Target, a bacterial STAS/SEC14 domain-containing protein: MEETKFKLWYDEKEGVLRSEIYKKFDIETLEEYFAEISKFTPEQQHYIIGWVFCDAQQMPDKDARMLAKEKFKTAHFKKIANLGAKPIVRMVSNIIMIAVGKGKDNKYFESEEDALAWIRAEKEKDKKAQAS

Starting design, a 68-residue minibinder: SLKKKLIKVLESLPEKERDEAIDIIFDVLDNIDSDNLEKVLEAIFKRLSKEMPDRSFFFKYIYNNPYL

This is the structural model for those sequences.
Amino acid sequence: MEETKFKLWYDEKEGVLRSEIYKKFDIETLEEYFAEISKFTPEQQHYIIGWVFCDAQQMPDKDARMLAKEKFKTAHFKKIANLGAKPIVRMVSNIIMIAVGKGKDNKYFESEEDALAWIRAEKEKDKKAQAS
Amino acid sequence: SLKKKLIKVLESLPEKERDEAIDIIFDVLDNIDSDNLEKVLEAIFKRLSKEMPDRSFFFKYIYNNPYL
């Protein structure tokens, strides 16, 4: 039985928060995940690249989905690039993000290279928006 | 694809109707015993058509129209 539920670390080179999730997102795991997220600065939380592995492919239960909605609504995330998610996991995640008004801020990629390219482009757009 | 259609429909709905549709979608997901995305999506559109009668024609049109 795996001990590690997820890993979170900041990639200074790319300026992204990196996430790898290994366990199903139940209430406990969600609370721990966002508690660890909160240890990073709001600016460090803006751009996330996340891998979905193993049991994290399981659909969260109703109460966990409701908690996820609350957490994503107040999170500092601007853009989330996802890797490894199965089709049904992608659909559920998209619907949750749509429910909090952030549906266009969540994308899925087949390669990390494409995910990083998208993130860099989104950072450029955000820099232009701040300058106006 | 039917998944892309569902996402576009949700994004086009006014907030109140979008929230209602999303509640219905998750109720389907909680009660369906299938990993088949196509079967899940079919069940979703059937429930939306049934439980949101003011939008029933719209959901049926989207589901059945190959050009959307």

The site on the target was mostly helical and hydrophobic, built around Ile88, Met91, Val92, Ile95, Ile98 and Ala99, with polar and charged residues alongside and Met59 on a loop. The binder met it with three helices. From the first, Lys3 lay against target Met91, and Ile7, Leu10 and Glu11 against Ile98. From the second, Ile22 and Phe26 covered target Ile95, Leu29 met Met59, and Asp30 formed a salt bridge with Arg65. From the third, Val40 touched target Ile88, while Leu37, Leu41 and Ile44 gathered around Met91.

All structures and binding effects described here were computed, not measured. Each step applied swaps to the working design, the best binder up to that point.

## Step 1: F26W

F26W yielded a binder predicted to grip the target about as firmly as the starting design. On the second helix, Phe26 had rested against target Arg65 and Ile95. Tryptophan kept both and also reached Val92 and Ile96. There was evidently room for a larger ring, though the wider contact brought no clear gain. Phenylalanine stayed.

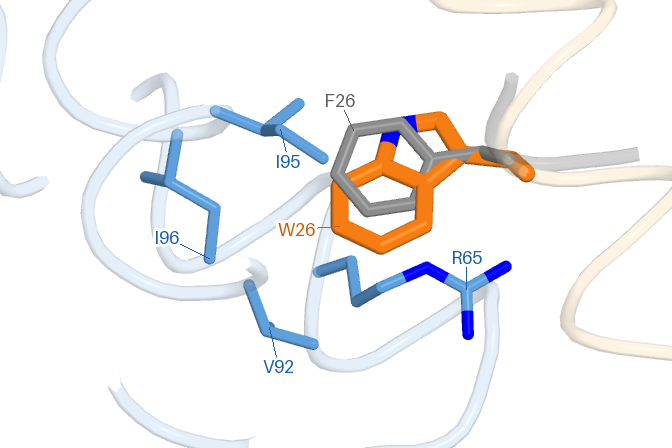
F26W beside target Arg65, Val92, Ile95 and Ile96, with the old side chain gray, the new one orange and the target's residues blue. These views use one predicted model apiece and draw its polar contacts as dashes; the text counts only contacts that most of the models share.

## Step 2: I44Y

Applied to the working design, I44Y was predicted to disfavor binding. Ile44, on the third helix, had lain against target Met91, and the variant could not be placed reliably on the target. A bulky ring with a polar tip may have fitted poorly where a compact aliphatic side chain met the methionine. The swap was dropped.

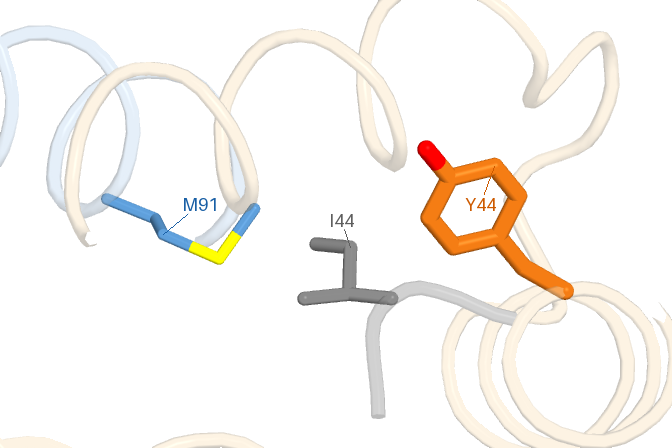
I44Y near target Met91, with the variant laid onto the earlier design's pose.

## Step 3: R18F, I22Y and D30Y

When R18F, I22Y and D30Y were modeled together, the complex was destabilized. Along the second helix, Arg18 had grazed target Ile98, Ile22 had covered Ile95 and Ala99, and Asp30 had paired with Arg65. No dependable pose emerged. Crowding by the rings or loss of the negative charge could have been responsible, and none of the swaps was kept.

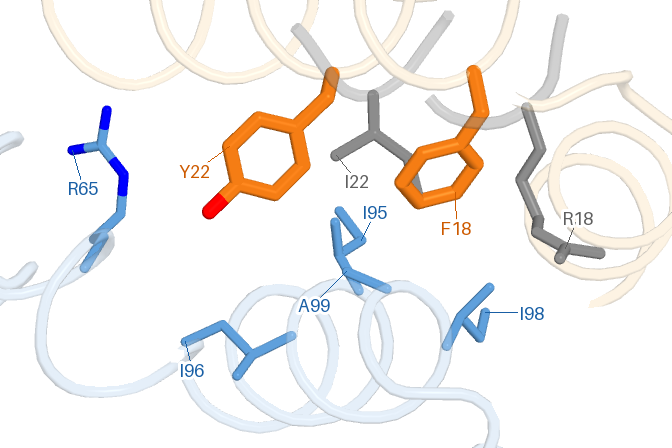
I22Y and R18F with target Arg65, Ile95, Ile96, Ile98 and Ala99.

## Step 4: L6F, E11F and F26Q

With L6F, E11F and F26Q in place, predicted binding was far weaker than for the working design. Binder Leu6 had only brushed target Met91, Glu11 had leaned on Ile98, and Phe26 on Arg65 and Ile95. The variant's position was uncertain. Glutamine would make a poor cover for hydrophobic Ile95, but the new rings on the first helix could also have interfered. The set was discarded.

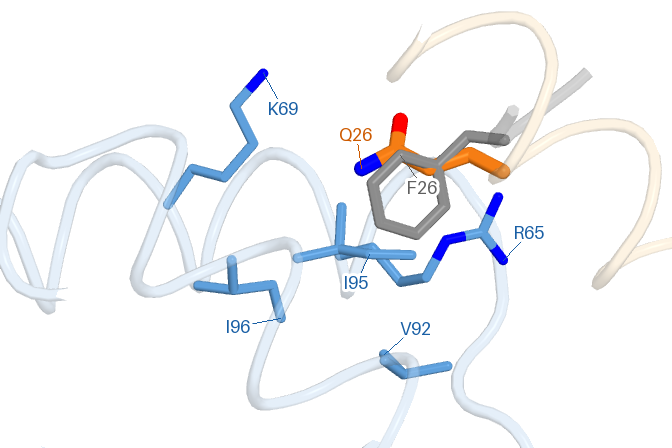
F26Q with target Arg65, Lys69, Val92, Ile95 and Ile96.

## Step 5: I22V, L37V and L41I

In the model, I22V, L37V and L41I together seemed binding-neutral. The shorter Val22 held target Ile95 but lost Ala99, Val37 met Pro87 in place of Met91, and Ile41 stayed on Met91. Elsewhere, binder Phe26 picked up Ile96 and Lys3 left Met91. These positions apparently tolerated modest reshaping while they remained aliphatic. The working design stood.

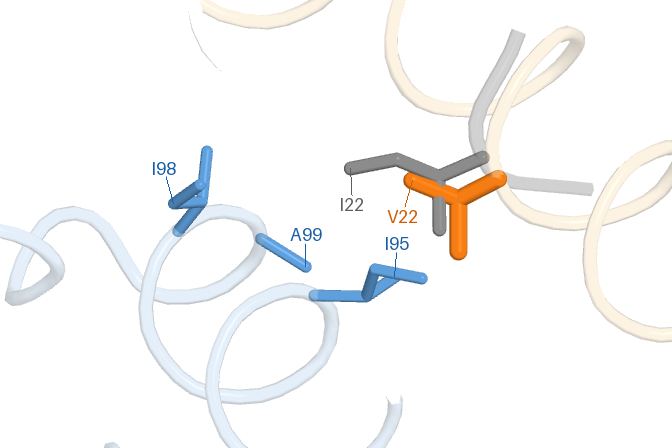
I22V with target Ile95, Ile98 and Ala99.

## Step 6: I7W, F26Y and I44Q

I7W, F26Y and I44Q rendered the binder far less potent at binding the target in the prediction. The original residues, one on each helix, had met target Ile98, Arg65 and Ile95, and Met91, respectively. No trustworthy pose remained. Extra bulk at position 7 and polar groups at 26 and 44 could each have disturbed the hydrophobic interface, and all were dropped.

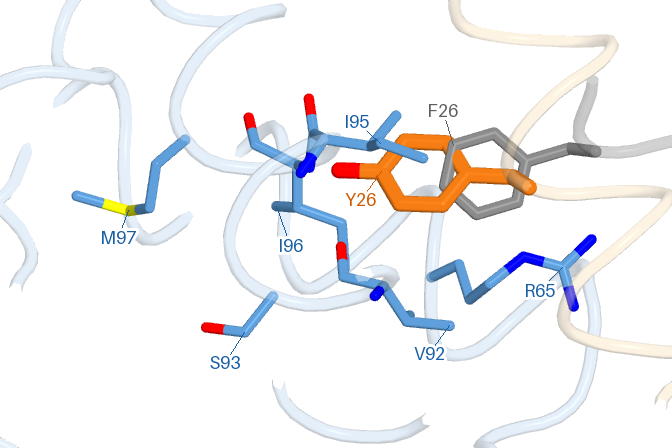
F26Y laid onto the earlier design's pose, with target Arg65, Val92, Ser93, Ile95, Ile96 and Met97.

## Step 7: V40T

V40T gave a binder expected to hold the target about as firmly as the working design. Threonine, which trades one of valine's methyl groups for a hydroxyl, lost this third-helix position's contact with target Ile88. Binder Leu29 gained Met91 as Lys3 lost it. The Val40 contact therefore looked dispensable, but the swap offered nothing and was not kept.

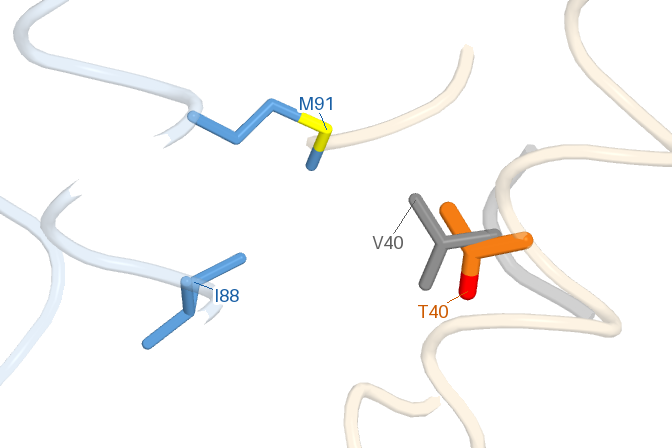
V40T with target Ile88 and Met91.

## Step 8: I7V, E11P and I25T

The combination of I7V, E11P and I25T was computed to be binding-neutral. Val7 touched target Asn94 instead of Ile98, Pro11 still met Ile98, and Thr25 skimmed Ile95 as isoleucine had. Binder Leu29 again reached Met91. Since proline could stand in, the charge of Glu11 probably mattered little. Nothing was carried forward.

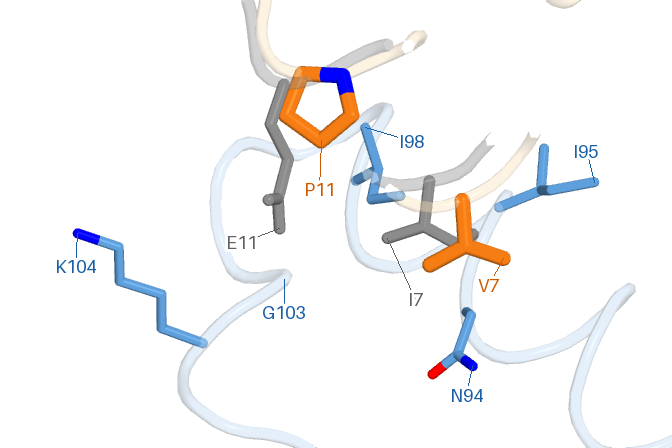
I7V and E11P with target Asn94, Ile95, Ile98, Gly103 and Lys104.

## Step 9: I7A

When I7A was modeled, the stability of the complex was essentially unaffected. Alanine retained only a faint contact with target Ile98. Binder Leu2 and Leu29 took up Met91 while Leu37 and Leu41 let go of it, and Lys3 moved from Met91 to Asn94. This reshuffling may have offset the lost bulk. Ile7 remained.

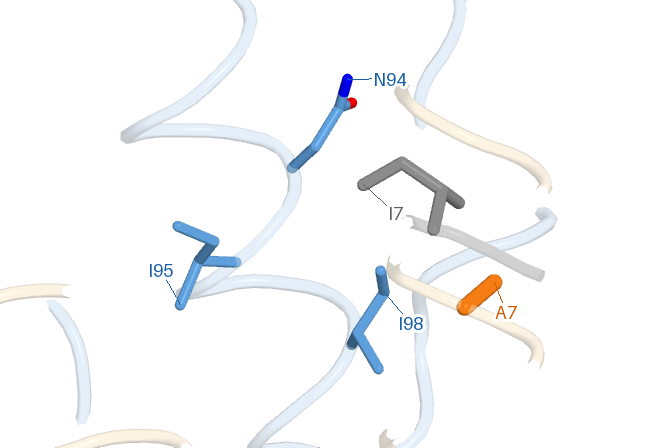
I7A with target Asn94, Ile95 and Ile98.

## Step 10: K3E

With K3E in place, predicted binding was far stronger than for the working design. Lys3, early in the first helix, had rested on target Met91, whereas glutamate formed a salt bridge with neighboring Arg90. Binder Leu10 also gained Ile95. The charge reversal probably turned an unfavorable approach to the arginine into an attraction. This variant became the working design.

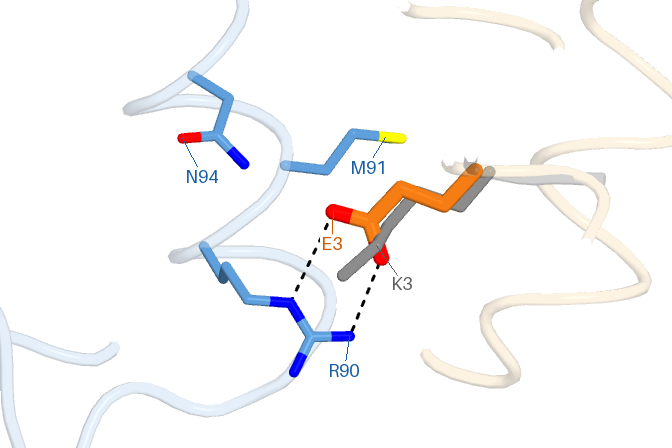
K3E with target Arg90, Met91 and Asn94.

## Step 11: E3K, L29V and R47Q

Modeled together, E3K, L29V and R47Q seemed to hurt binding severely. Binder Glu3 had paired with target Arg90, Leu29 had touched Met59 and Met91, and Arg47 had had no consistent partner. The variant could not be positioned with confidence. Undoing the charge pair was the likeliest cause given the previous step, although the other swaps may have contributed. All were dropped.

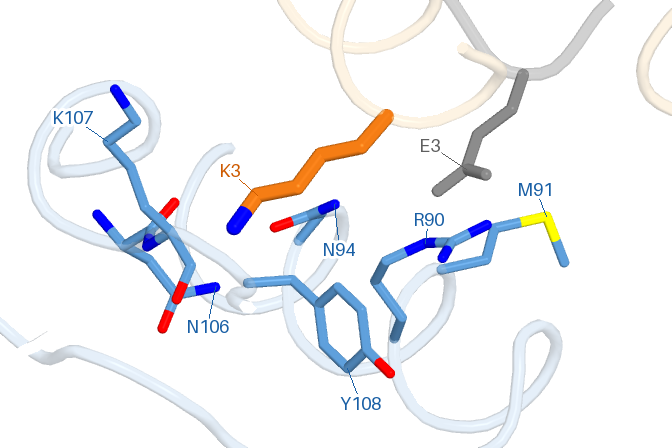
E3K laid onto the earlier design's pose, with target Arg90, Met91, Asn94, Asn106, Lys107 and Tyr108.

## Step 12: I7L

I7L made the binder a more potent partner for the target, as modeled. Leucine kept isoleucine's contact with target Ile98 and added Asn94, although binder Leu10 lost Ile95 and Phe26 lost Val92. Leucine branches farther from the backbone and sits more readily in a helix, and either trait may have helped. It joined the working design.

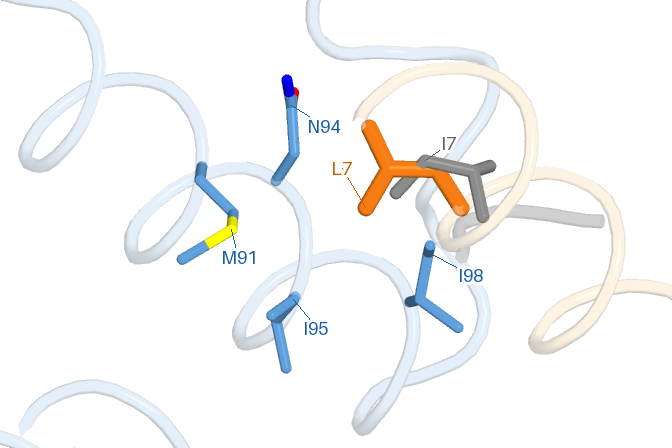
I7L with target Met91, Asn94, Ile95 and Ile98.

## Step 13: L29D

L29D yielded a binder predicted to grip the target far less firmly. Leucine had lain against target Met59, which aspartate scarcely reached. Binder Leu10 shifted from Ile98 to Ile95. New contacts from Phe26 to target Met66 and a salt bridge from Asp23 to target Lys69 did not compensate. A short, charged side chain probably suited this hydrophobic spot poorly, and Leu29 stayed.

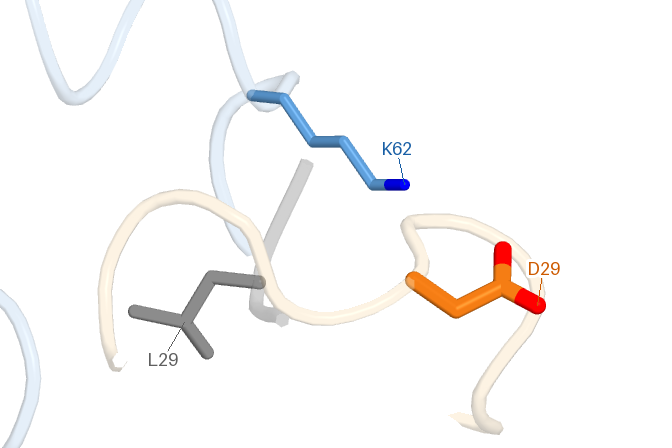
L29D with target Lys62, the old binder laid onto the new pose.

## Step 14: I25S, I32S and L68I

Applied to the working design, I25S, I32S and L68I favored binding in the prediction. Ser25 gave up isoleucine's contact with target Ile95, and loop positions 32 and 68 had no lasting target contact before or after. However, binder Leu10 regained Ile95, Phe26 regained Val92, and Leu29 met Met91. The benefit may have been indirect, through better seating of the helices, and could not be assigned to any one swap. All three were kept.

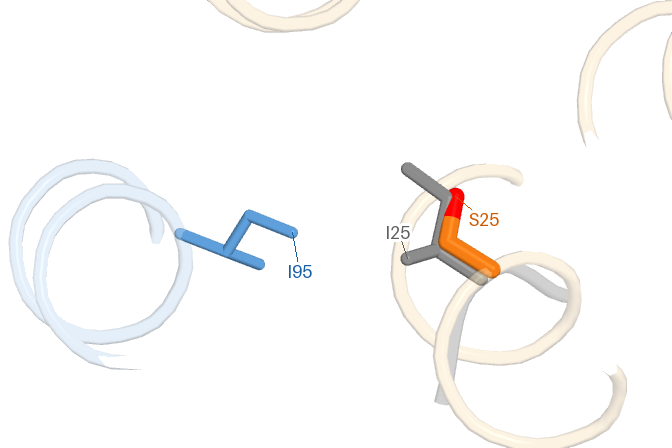
I25S beside target Ile95.

## Step 15: S56A

When S56A was modeled, the complex was about as stable as before. Position 56 lay on the binder's fourth helix, and neither serine nor alanine engaged the target, consistent with the lack of effect. The working design was unchanged.

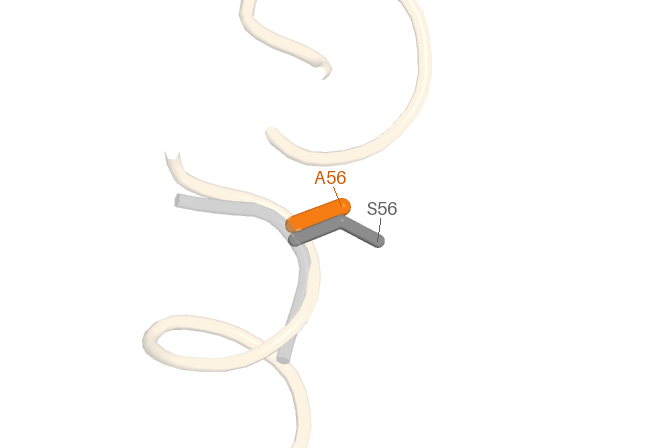
S56A, with no target residue close enough to be drawn.

## Step 16: S34T, L41I and S56A

With S34T, L41I and S56A in place, binding was predicted to be stronger than for the working design. Ser34, in a binder loop, had made no regular contact, but threonine, with its extra methyl group, reached target Ile88. Ile41 stayed on Met91, and Ala56 remained clear of the target. The new loop contact was a plausible source of the gain, although S34T was never tested alone. The whole set was carried forward.

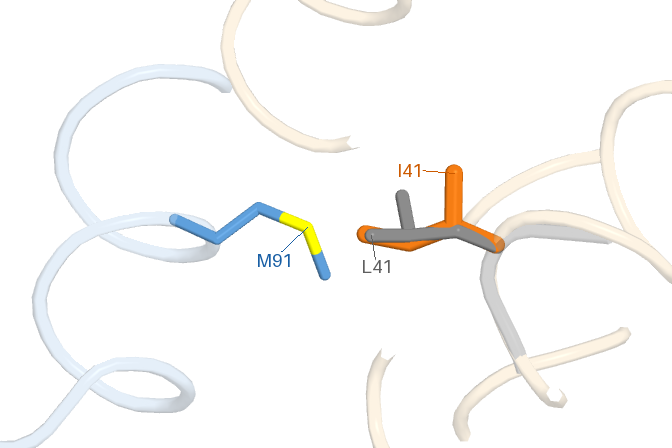
L41I beside target Met91.

## Step 17: E3N, E11R and F26N

In the model, E3N, E11R and F26N seemed to hurt binding badly, and the binder shifted on the target. Asn3 replaced the Arg90 salt bridge with a hydrogen bond to the backbone of target Pro87. Arg11 left Ile98 and just skimmed Gly103. Asn26 lost Val92 and only grazed Arg65 and Ile95. Binder Leu7 also lost Ile98, while Leu10 and Ile22 lost Ile95. Losing the charge pair and much of the hydrophobic cover together probably explained the drop. The set was discarded.

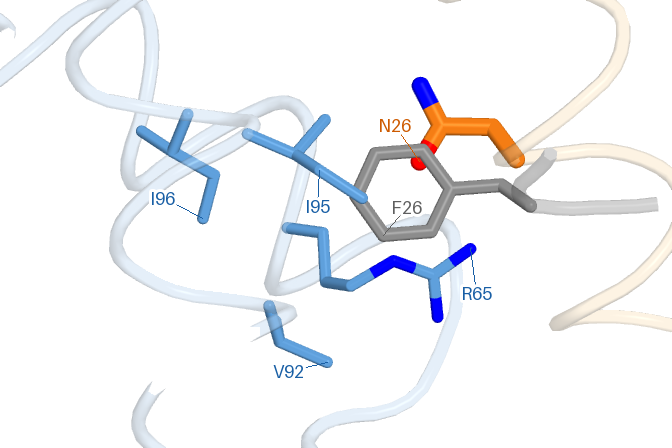
F26N with target Arg65, Val92, Ile95 and Ile96.

## Step 18: E3P, I22V and D30W

E3P, I22V and D30W left the binder far less potent in predicted binding. Pro3 kept target Met91 but lost Arg90, while Val22 still covered Ile95 and Ala99. Trp30 traded the Arg65 salt bridge for broad contact with Met59, Pro60, Asp61, Lys62 and Arg65, including a hydrogen bond to the Pro60 backbone.

Elsewhere, binder Leu7 gained Met91, Phe26 gained Ile96 and Asp19 paired with target Lys69, but Leu29 and Ile41 lost Met91 and Thr34 lost Ile88. The new contacts apparently could not replace the original charge pairs and packing. None of the swaps was kept.

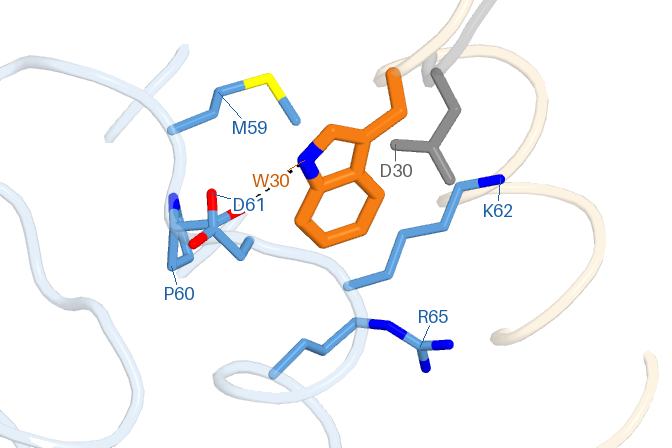
D30W with target Met59, Pro60, Asp61, Lys62 and Arg65.

## The final design

The best design overall came from step 16 and carried K3E, I7L, I25S, I32S, S34T, L41I, S56A and L68I. It was predicted to bind far better than the starting design, with a confidently modeled interface.

Final sequence: SLEKKLLKVLESLPEKERDEAIDISFDVLDNSDTDNLEKVIEAIFKRLSKEMPDRAFFFKYIYNNPYI

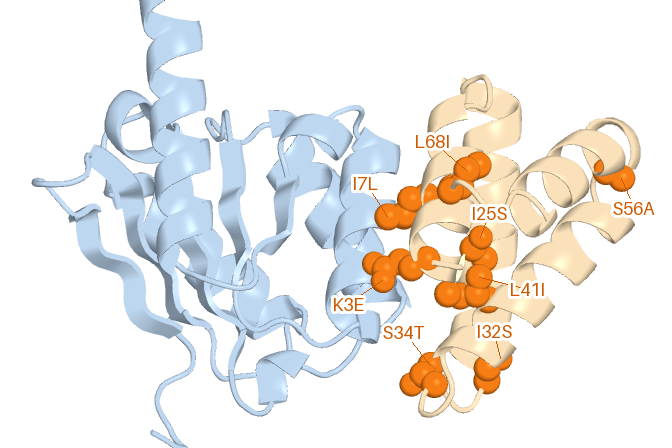
The whole final complex, with the target pale blue, the binder pale orange and the side chains that differ from the start as orange spheres.

## What this target wants

The predictions favored a hydrophobic interface flanked by acidic binder residues facing the target's arginines. Glu3 opposite Arg90 gave the largest predicted gain from a single swap. Asp30 opposite Arg65 was also retained, though its importance was less certain because it was only replaced alongside other swaps.

Between them, the predictions favored leucine at binder position 7 against target Asn94 and Ile98, aliphatic residues at 10 and 22 over Ile95, and phenylalanine at 26 across Arg65, Val92 and Ile95, where tryptophan was also tolerated. Binder Leu29, Leu37 and Ile41 enclosed target Met91, and Thr34 extended the cover to Ile88. Positions 11, 25 and 40 appeared more forgiving.

The clearest things to avoid were lysine at position 3, aspartate at 29 and tyrosine at 44. Glutamine, asparagine or tyrosine at 26, and aromatic rings at 7, 22 or 30, appeared only in combinations predicted to weaken binding, so they remained suspect. Extra contacts alone did not ensure a better prediction; matched charges and well-fitting hydrophobic side chains appeared to count for more.